The target is an antitoxin SocA-like protein containing a Panacea domain. Its binding site is a mostly helical surface bordered by loops, and the starting minibinder lies against it as a pair of helices.

Target sequence: MEKILNVAEYIFKEYYRVTGELIDEMKLQKLLYFSQRETLAILNKPLFNEEFEGWKYGPISRGVRTVFTKDGINTDTEDIKSESKYIINNIILEYGSLASWKLSKISHKEVSWLNSRKDLKDGENGNRKIKLEDIKEDAKKVKPYDHVWDMYYDEFEDVIQ

Starting binder: MSEKEKELRRKIREAAEARLAEAESLLSDLARNNPEELTPEKRRYLLYGIGKMADVIERKSEE

Predicted structure:
Amino acid sequence: MEKILNVAEYIFKEYYRVTGELIDEMKLQKLLYFSQRETLAILNKPLFNEEFEGWKYGPISRGVRTVFTKDGINTDTEDIKSESKYIINNIILEYGSLASWKLSKISHKEVSWLNSRKDLKDGENGNRKIKLEDIKEDAKKVKPYDHVWDMYYDEFEDVIQ
Amino acid sequence: MSEKEKELRRKIREAAEARLAEAESLLSDLARNNPEELTPEKRRYLLYGIGKMADVIERKSEE
Repeated sequence: MEKILNVAEYIFKEYYRVTGELIDEMKLQKLLYFSQRETLAILNKPLFNEEFEGWKYGPISRGVRTVFTKDGINTDTEDIKSESKYIINNIILEYGSLASWKLSKISHKEVSWLNSRKDLKDGENGNRKIKLEDIKEDAKKVKPYDHVWDMYYDEFEDVIQ
Repeated sequence: MSEKEKELRRKIREAAEARLAEAESLLSDLARNNPEELTPEKRRYLLYGIGKMADVIERKSEE
């Protein structure tokens, strides 16, 4: 189990390392959400316990927002586990080059976000907590890659059976 | 698409290619040298990363 601020700092640094660009807060918040969703899908456990709120522009962590600056996370952070980095690195590369408007469209289709927005009008401000159970439901949509094993079957047949 | 966006996509593709190669190497090493560590869960975990990076590498321009 990680702390969300350690994950946020890792995303900030790794995005810069890969792209040479400083990540903006809106993209960082989206990558945090997708990292949580993906961890639930692949590892069947949450990446962190901190909750998101369903803001009109997408899932938001207030804790991260409070300490985010254009130059990084403005507080002391600690390193994260290699298992967590693996998932987060995949998310950075999958979503990191997408425009903010596209990330917003993707997040607005999430059951978790939609349920937090129930009975709000389009564009209305809101800040209800996003339920973990609803993120788990969205995690069911993460593409399984079990078929990729067929590409390696002959190479490892004698070991794996 | 701007030159900055093209450069971002190029860097992402290069990173994805490197990451795909690393994941394939790790899978091969575990399968041959430490098969008891290659549990069904770890295999799924590695295959997930390989498949996702392959999709990133093959992504068409959004222009």

The site includes the target's Thr19, Ile42, Tyr86, Leu93 and Glu94. All structures and outcomes here are computed rather than measured. Each design mutates the incumbent, the best binder so far, which stays in place unless beaten.

We begin with L8F+R19K+A23S+E63Q. In the binder's first helix, Leu8 touches the target's Thr19 and Ser97, and Arg19 hydrogen-bonds to Asn90 and the Tyr86 backbone; Ala23 and the terminal Glu63 have no steady partner. Against the target, this variant is predicted to perform better than the starting binder, and it becomes the incumbent. Phe8 also reaches the target's Tyr15 and Glu21, Lys19 keeps the arginine's bonds, and Ser23 hydrogen-bonds to Tyr86. The larger ring and added hydroxyl plausibly help, though their effects cannot be separated.

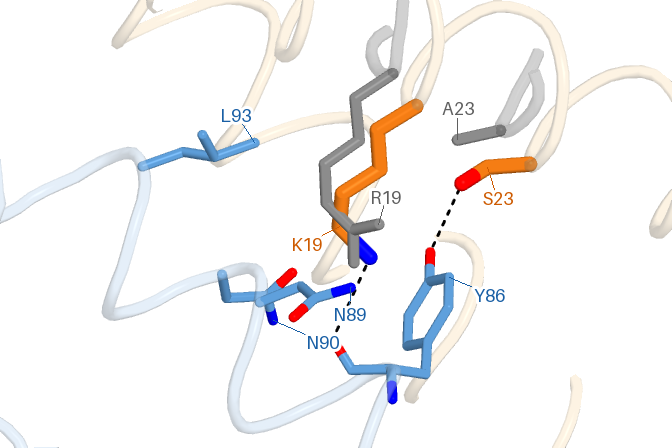
R19K and A23S near the target's Tyr86, Asn89, Asn90 and Leu93, with old side chains gray, new ones orange and target residues blue. Dashes in these pictures mark polar contacts in a single prediction; a bond that most other predictions lack is treated as absent in the text.

I12E changes a first-helix isoleucine nestled among the target's Thr19, Leu93 and Ser97. The binder bearing it is predicted to stick far worse than the incumbent. Glu12 retains only Ser97, and the binder's Lys11 loses Thr19. A carboxylate is costly to strip of water and probably cannot replace hydrocarbon beside Leu93.

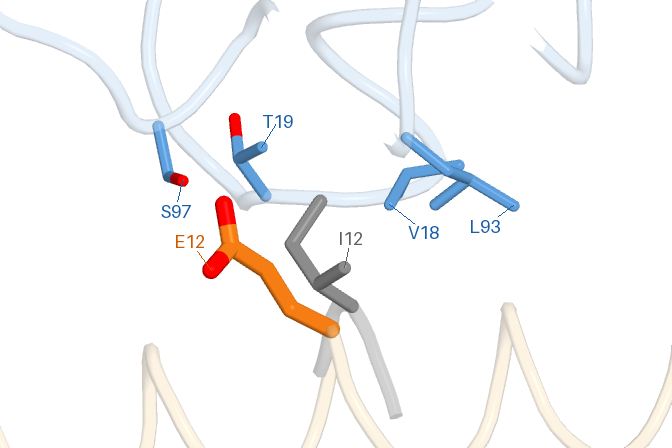
I12E with the target's Thr19, Leu93 and Ser97.

In K19F+S23F+K52I+Q63V, binder residues Lys19 and Ser23 start out hydrogen-bonded to the target's Tyr86, second-helix Lys52 forms salt bridges with Glu38 and Glu94, and Gln63 grazes Leu98. These mutations are expected to lower affinity sharply. The complex cannot be modelled reliably, but hydrophobic replacements would leave those polar partners unsatisfied.

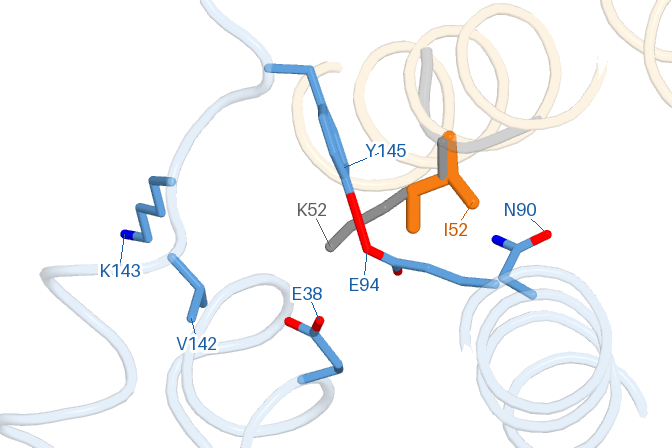
K52I with the target's Glu38, Asn90 and Glu94.

F8L+R44K+Y48M+K52R alters the binder's Phe8, beside the target's Tyr15; Arg44, bonded to the Ile42 backbone; Tyr48, against Ile42, Val142 and Pro144; and the salt-bridging Lys52. According to the prediction, this variant binds far worse than the incumbent. Lys44 and Arg52 preserve their predecessors' polar bonds, but Leu8 loses Tyr15 and Glu21, and Met48 loses Val142. Giving up the aromatic rings may be the problem.

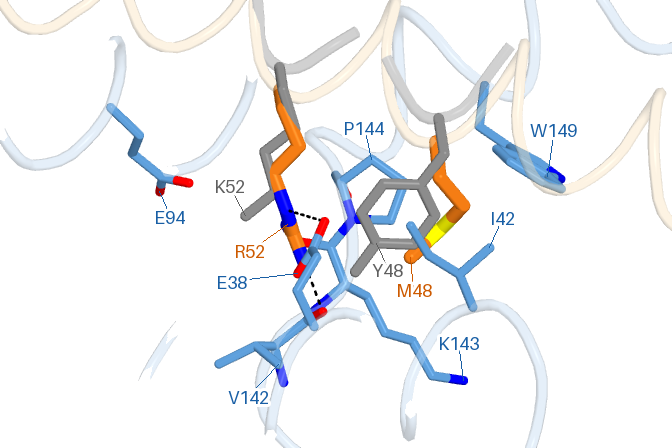
Y48M and K52R with the target's Glu38, Ile42, Glu94, Val142 and Pro144.

A16M replaces a first-helix alanine that just brushes the target's Leu93. The variant is predicted to perform far worse than the incumbent. No dependable placement emerges, perhaps because methionine needs more room than this position allows.

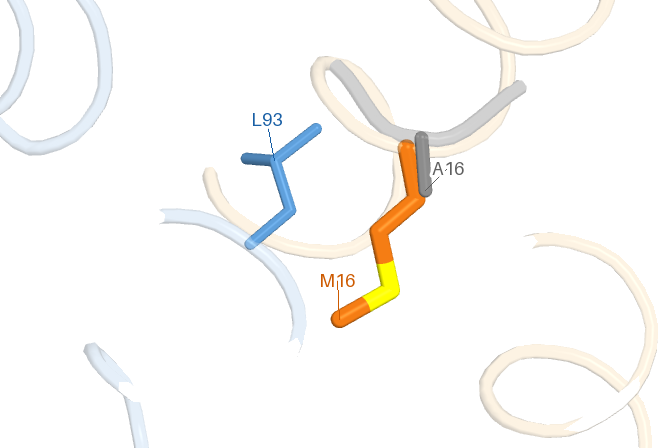
A16M near the target's Leu93, with the variant laid onto the earlier design's pose.

Now take K19M+R44W+L47Y+D55Y. The binder's Lys19 bonds to the target's Tyr86 and Asn90, Arg44 bonds to Ile42, Leu47 touches Tyr152, and Asp55 touches Tyr145. This binder is expected to stick about as well as the incumbent, and is not kept. The hydrogen bonds from positions 19 and 44 vanish, but Met19 still lies along Tyr86, Trp44 meets Pro144, and Tyr47 meets Trp149 and Phe156. New contacts may offset the losses, or those bonds may matter little.

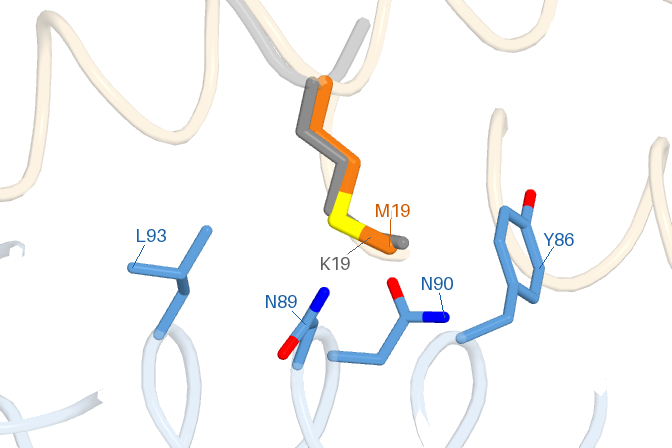
K19M with the target's Tyr86, Asn89 and Asn90.

F8L+K19R+E36D+S61E reverts the binder's Phe8, beside the target's Tyr15, and Lys19, beside Tyr86 and Asn90; Glu36 and Ser61 have no steady partner. The combination is expected to lower affinity. Arg19 keeps the hydrogen bonds, whereas Leu8 again loses Tyr15 and Glu21, making the missing ring a reasonable suspect.

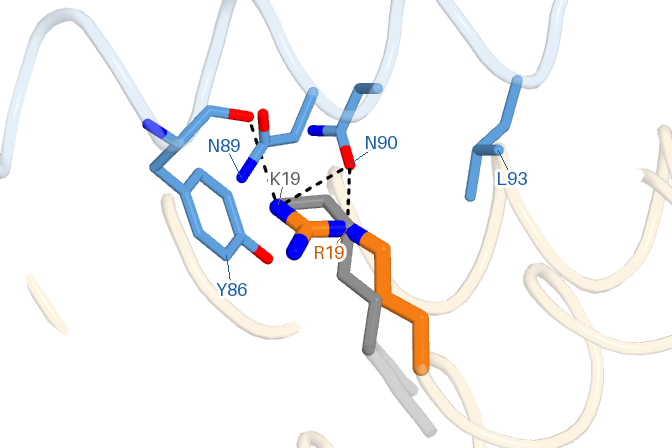
K19R with the target's Tyr86, Asn90 and Leu93.

L20K changes a first-helix leucine with no lasting target contact. According to the prediction, the variant binds better than the incumbent, and so replaces it. Lys20 makes no steady contact either, but the binder's Glu24, Ser28 and Arg43 gain the target's Tyr152, Phe156 and Trp149, respectively. The benefit seems indirect, and the contacts do not reveal its cause.

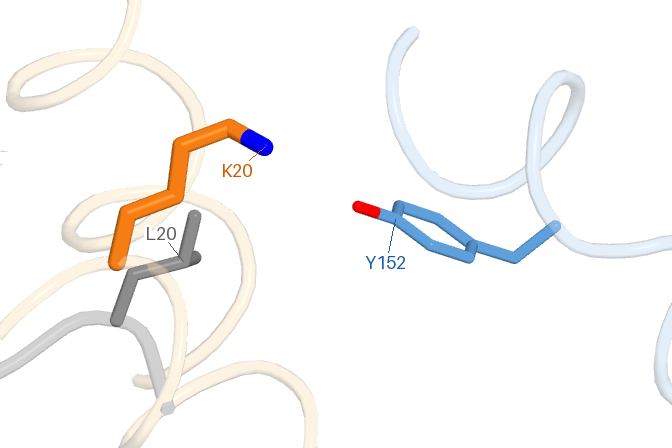
L20K with the target's Tyr152.

Y45R+I50R+M53Y+E62K falls within the binder's second helix. Tyr45 sits among the target's Ile42, Leu43, Glu83, Tyr86 and Ile87; Ile50 touches Tyr152, Met53 covers Asn90 and Leu93, and Glu62 skims Trp101. The variant is predicted to perform far worse than the incumbent. Its position on the target is uncertain, but putting charges into largely hydrophobic contacts is a likely liability.

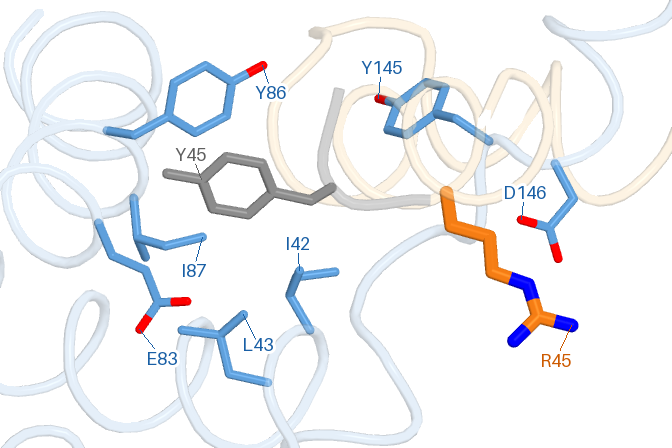
Y45R near the target's Ile42, Tyr86 and Ile87, with the variant laid onto the earlier design's pose.

In A15M+R44N+D55M+V56N, the binder's Ala15 initially meets the target's Val18 and Leu93, Arg44 grazes Ile42, Asp55 bonds to Lys143 and Tyr145, and Val56 rests against Glu94. This binder is predicted to stick far worse than the incumbent. There is no trustworthy complex to inspect; crowding at position 15 and added polarity at 56 are both possible causes.

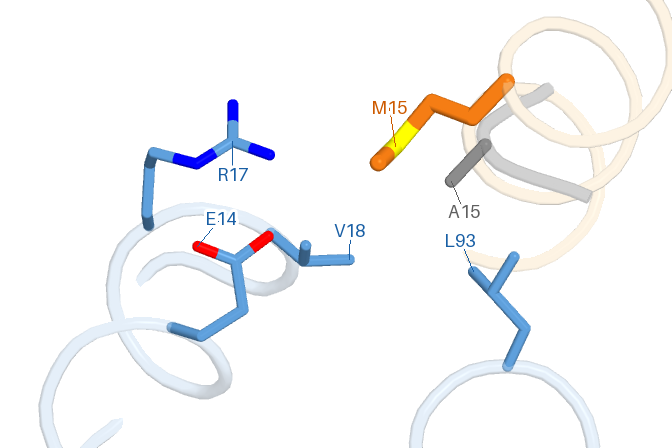
A15M with the target's Val18 and Leu93.

A15H+A16E+A31M+L47I changes the binder's Ala15 and Ala16, near the target's Leu93, along with Ala31, against Phe156, and Leu47, against Val148 and Trp149. These mutations are expected to reduce affinity greatly. Again the binder cannot be placed with confidence. As with A16M, enlarging the alanines may keep the first helix from settling onto the target.

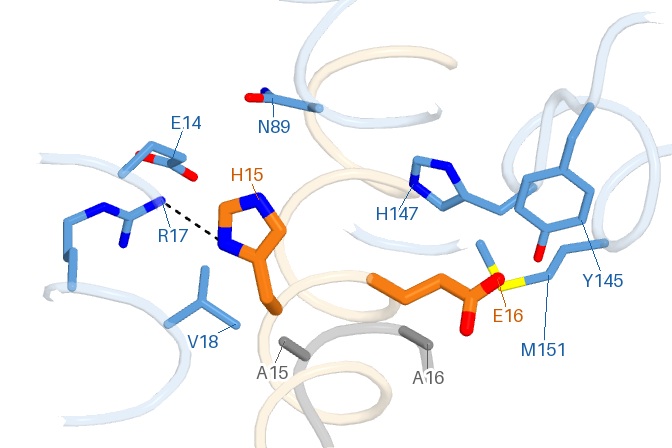
A15H and A16E with the target's Glu14, Val18 and Asn89.

Consider K6R+R43A+D55G+K60L. The binder's Arg43 touches the target's Trp149, and Asp55 forms a salt bridge with Lys143 and a hydrogen bond with Tyr145; Lys6 and Lys60 have no steady partner. According to the prediction, the variant binds better than the incumbent, and all its mutations carry forward. Ala43 and Gly55 give up those contacts, Leu60 only brushes Ser97, and the binder's Lys19 regains side-chain contact with Tyr86. These shifts do not explain the gain, but they suggest that the Lys143 salt bridge is dispensable.

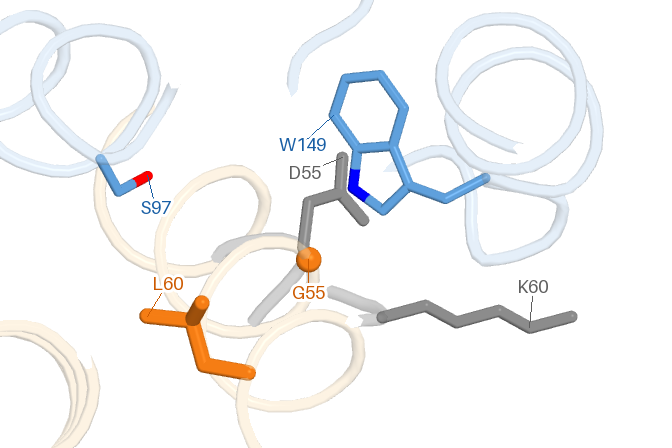
D55G and K60L with the target's Ser97 and Trp149, with the old binder laid onto the new pose.

F8Y+K19Y+S23E+L47F alters the binder's Phe8, against the target's Tyr15, Thr19 and Glu21; Lys19 and Ser23, both bonded to Tyr86; and Leu47, lightly touching Tyr145. The variant is predicted to perform worse than the incumbent. Tyr8, Tyr19 and Glu23 hydrogen-bond to the target's Tyr15, Glu14 and Asn90, respectively, but positions 19 and 23 lose their Tyr86 bonds and the binder's Ile12 leaves Leu93. The new polar contacts may not repay that disturbance.

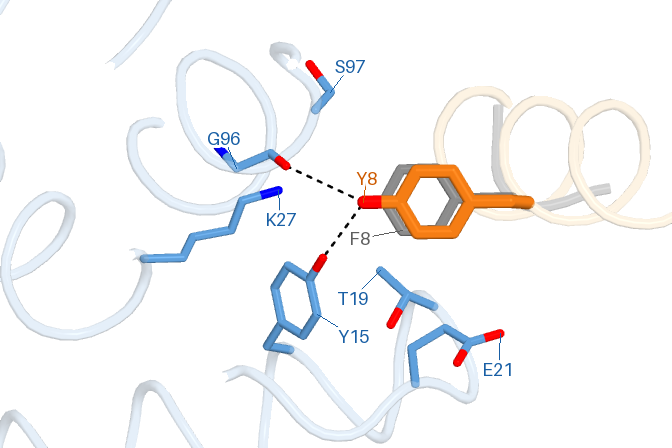
F8Y with the target's Tyr15, Thr19, Glu21 and Gly96.

In K11Y+I12V+L46R+I50V, the binder's Lys11 starts against the target's Thr19, Ile12 against Thr19, Leu93 and Ser97, and Leu46 against Tyr86, which Ile50 only grazes. This binder is expected to stick far worse than the incumbent. Tyr11 moves to Val18, Val12 keeps only Leu93, and Arg46 scarcely reaches Tyr86. Thinner hydrophobic packing is a likely cause, echoing I12E.

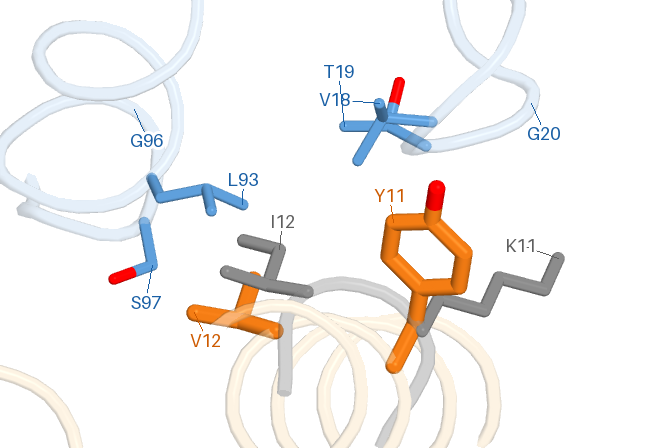
I12V and K11Y with the target's Val18, Thr19, Leu93 and Ser97.

R44M+Y48F+M53Y+G55L returns to the second helix. The binder's Arg44 bonds to the backbone of the target's Ala41 and Ile42, Tyr48 lies between those residues and Pro144, Met53 covers Asn90 and Leu93, and Gly55 is free. These mutations are expected to lower affinity markedly. Met44 loses the backbone bonds, Phe48 stays in much the same pocket, and Tyr53 hydrogen-bonds to Asn90. Meanwhile the binder's Ala15 and Lys19 lose Leu93 and Tyr86, so the bulkier Tyr53 may be displacing the first helix.

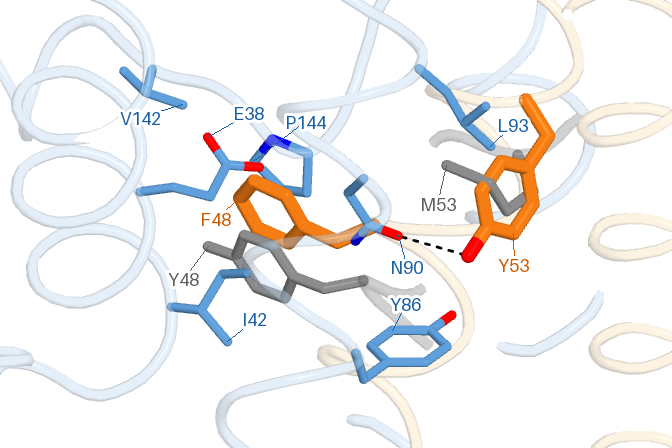
Y48F and M53Y with the target's Ile42, Asn90, Leu93 and Pro144.

F8W+Y45I+Y48S+R59Y changes the binder's Phe8, beside the target's Tyr15; Tyr45, against Ile42, Tyr86 and Ile87; Tyr48, against Ile42, Val142 and Pro144; and Arg59, bonded to Ser97 and the Glu94 backbone. According to the prediction, the variant binds far worse than the incumbent. Trp8 leaves Tyr15, Ile45 loses Ile42 and Ile87, Ser48 bonds to Glu38 but abandons Val142 and Pro144, and Tyr59 loses the arginine's bonds. Several anchors probably weaken together.

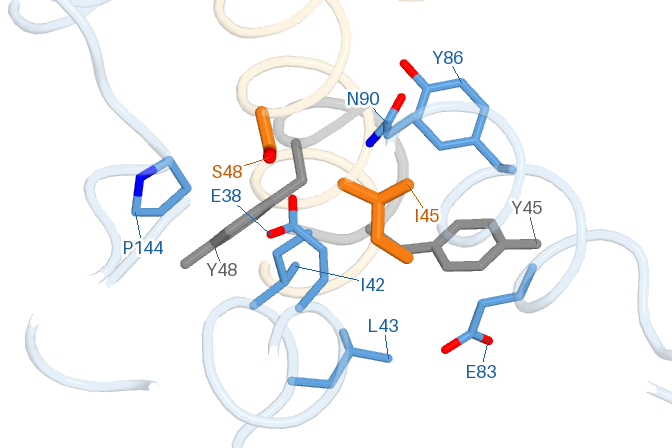
Y48S and Y45I with the target's Glu38, Ile42, Tyr86 and Pro144.

L47G removes a second-helix side chain that now makes only glancing contact with the target's Tyr145. The variant is predicted to perform on par with the incumbent, and is not adopted. Gly47 merely skims Pro144, suggesting that the leucine contributes little here.

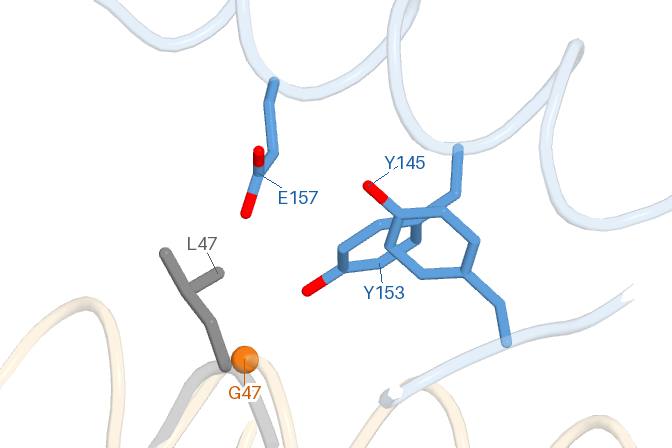
L47G with the target's Tyr145, Tyr153 and Glu157.

The best design overall therefore carries K6R+L8F+R19K+L20K+A23S+R43A+D55G+K60L+E63Q. Its interface is modelled with confidence, and it is predicted to bind far better than the starting binder.

Final binder: MSEKEREFRRKIREAAEAKKAESESLLSDLARNNPEELTPEKARYLLYGIGKMAGVIERLSEQ

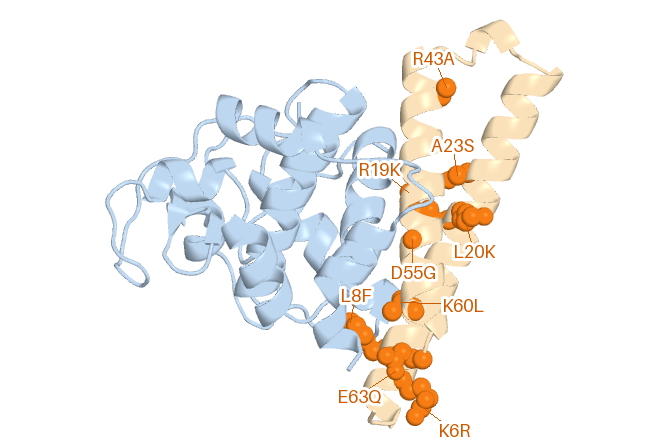
The whole final complex, with the target pale blue, the binder pale orange and side chains that differ from the start as orange spheres.

What does this target want? On the binder's first helix, the predictions favor phenylalanine at 8 against the target's Tyr15 and Thr19, isoleucine at 12 against Leu93, and small residues at 15 and 16. Lysine at 19 and serine at 23 suit the polar groups around Tyr86, although one design tolerates methionine at 19. Lysine is preferred to leucine at 20, away from direct contact.

On the second helix, they favor tyrosines at 45 and 48 around the target's Ile42, leucine at 46 against Tyr86, and methionine at 53 and valine at 56 over Leu93. A positive charge at 52 complements the target's Glu38 and Glu94, while arginines at 44 and 59 supply hydrogen bonds to its backbone. These preferences rest on combined mutations and are less certain than those at 12, 16 and 20. Binder positions 43, 47 and 55 can make do with little or no side chain. Above all, the predictions favor avoiding charge in the hydrophobic contacts, bulk beside Leu93, and loss of the aromatic anchors.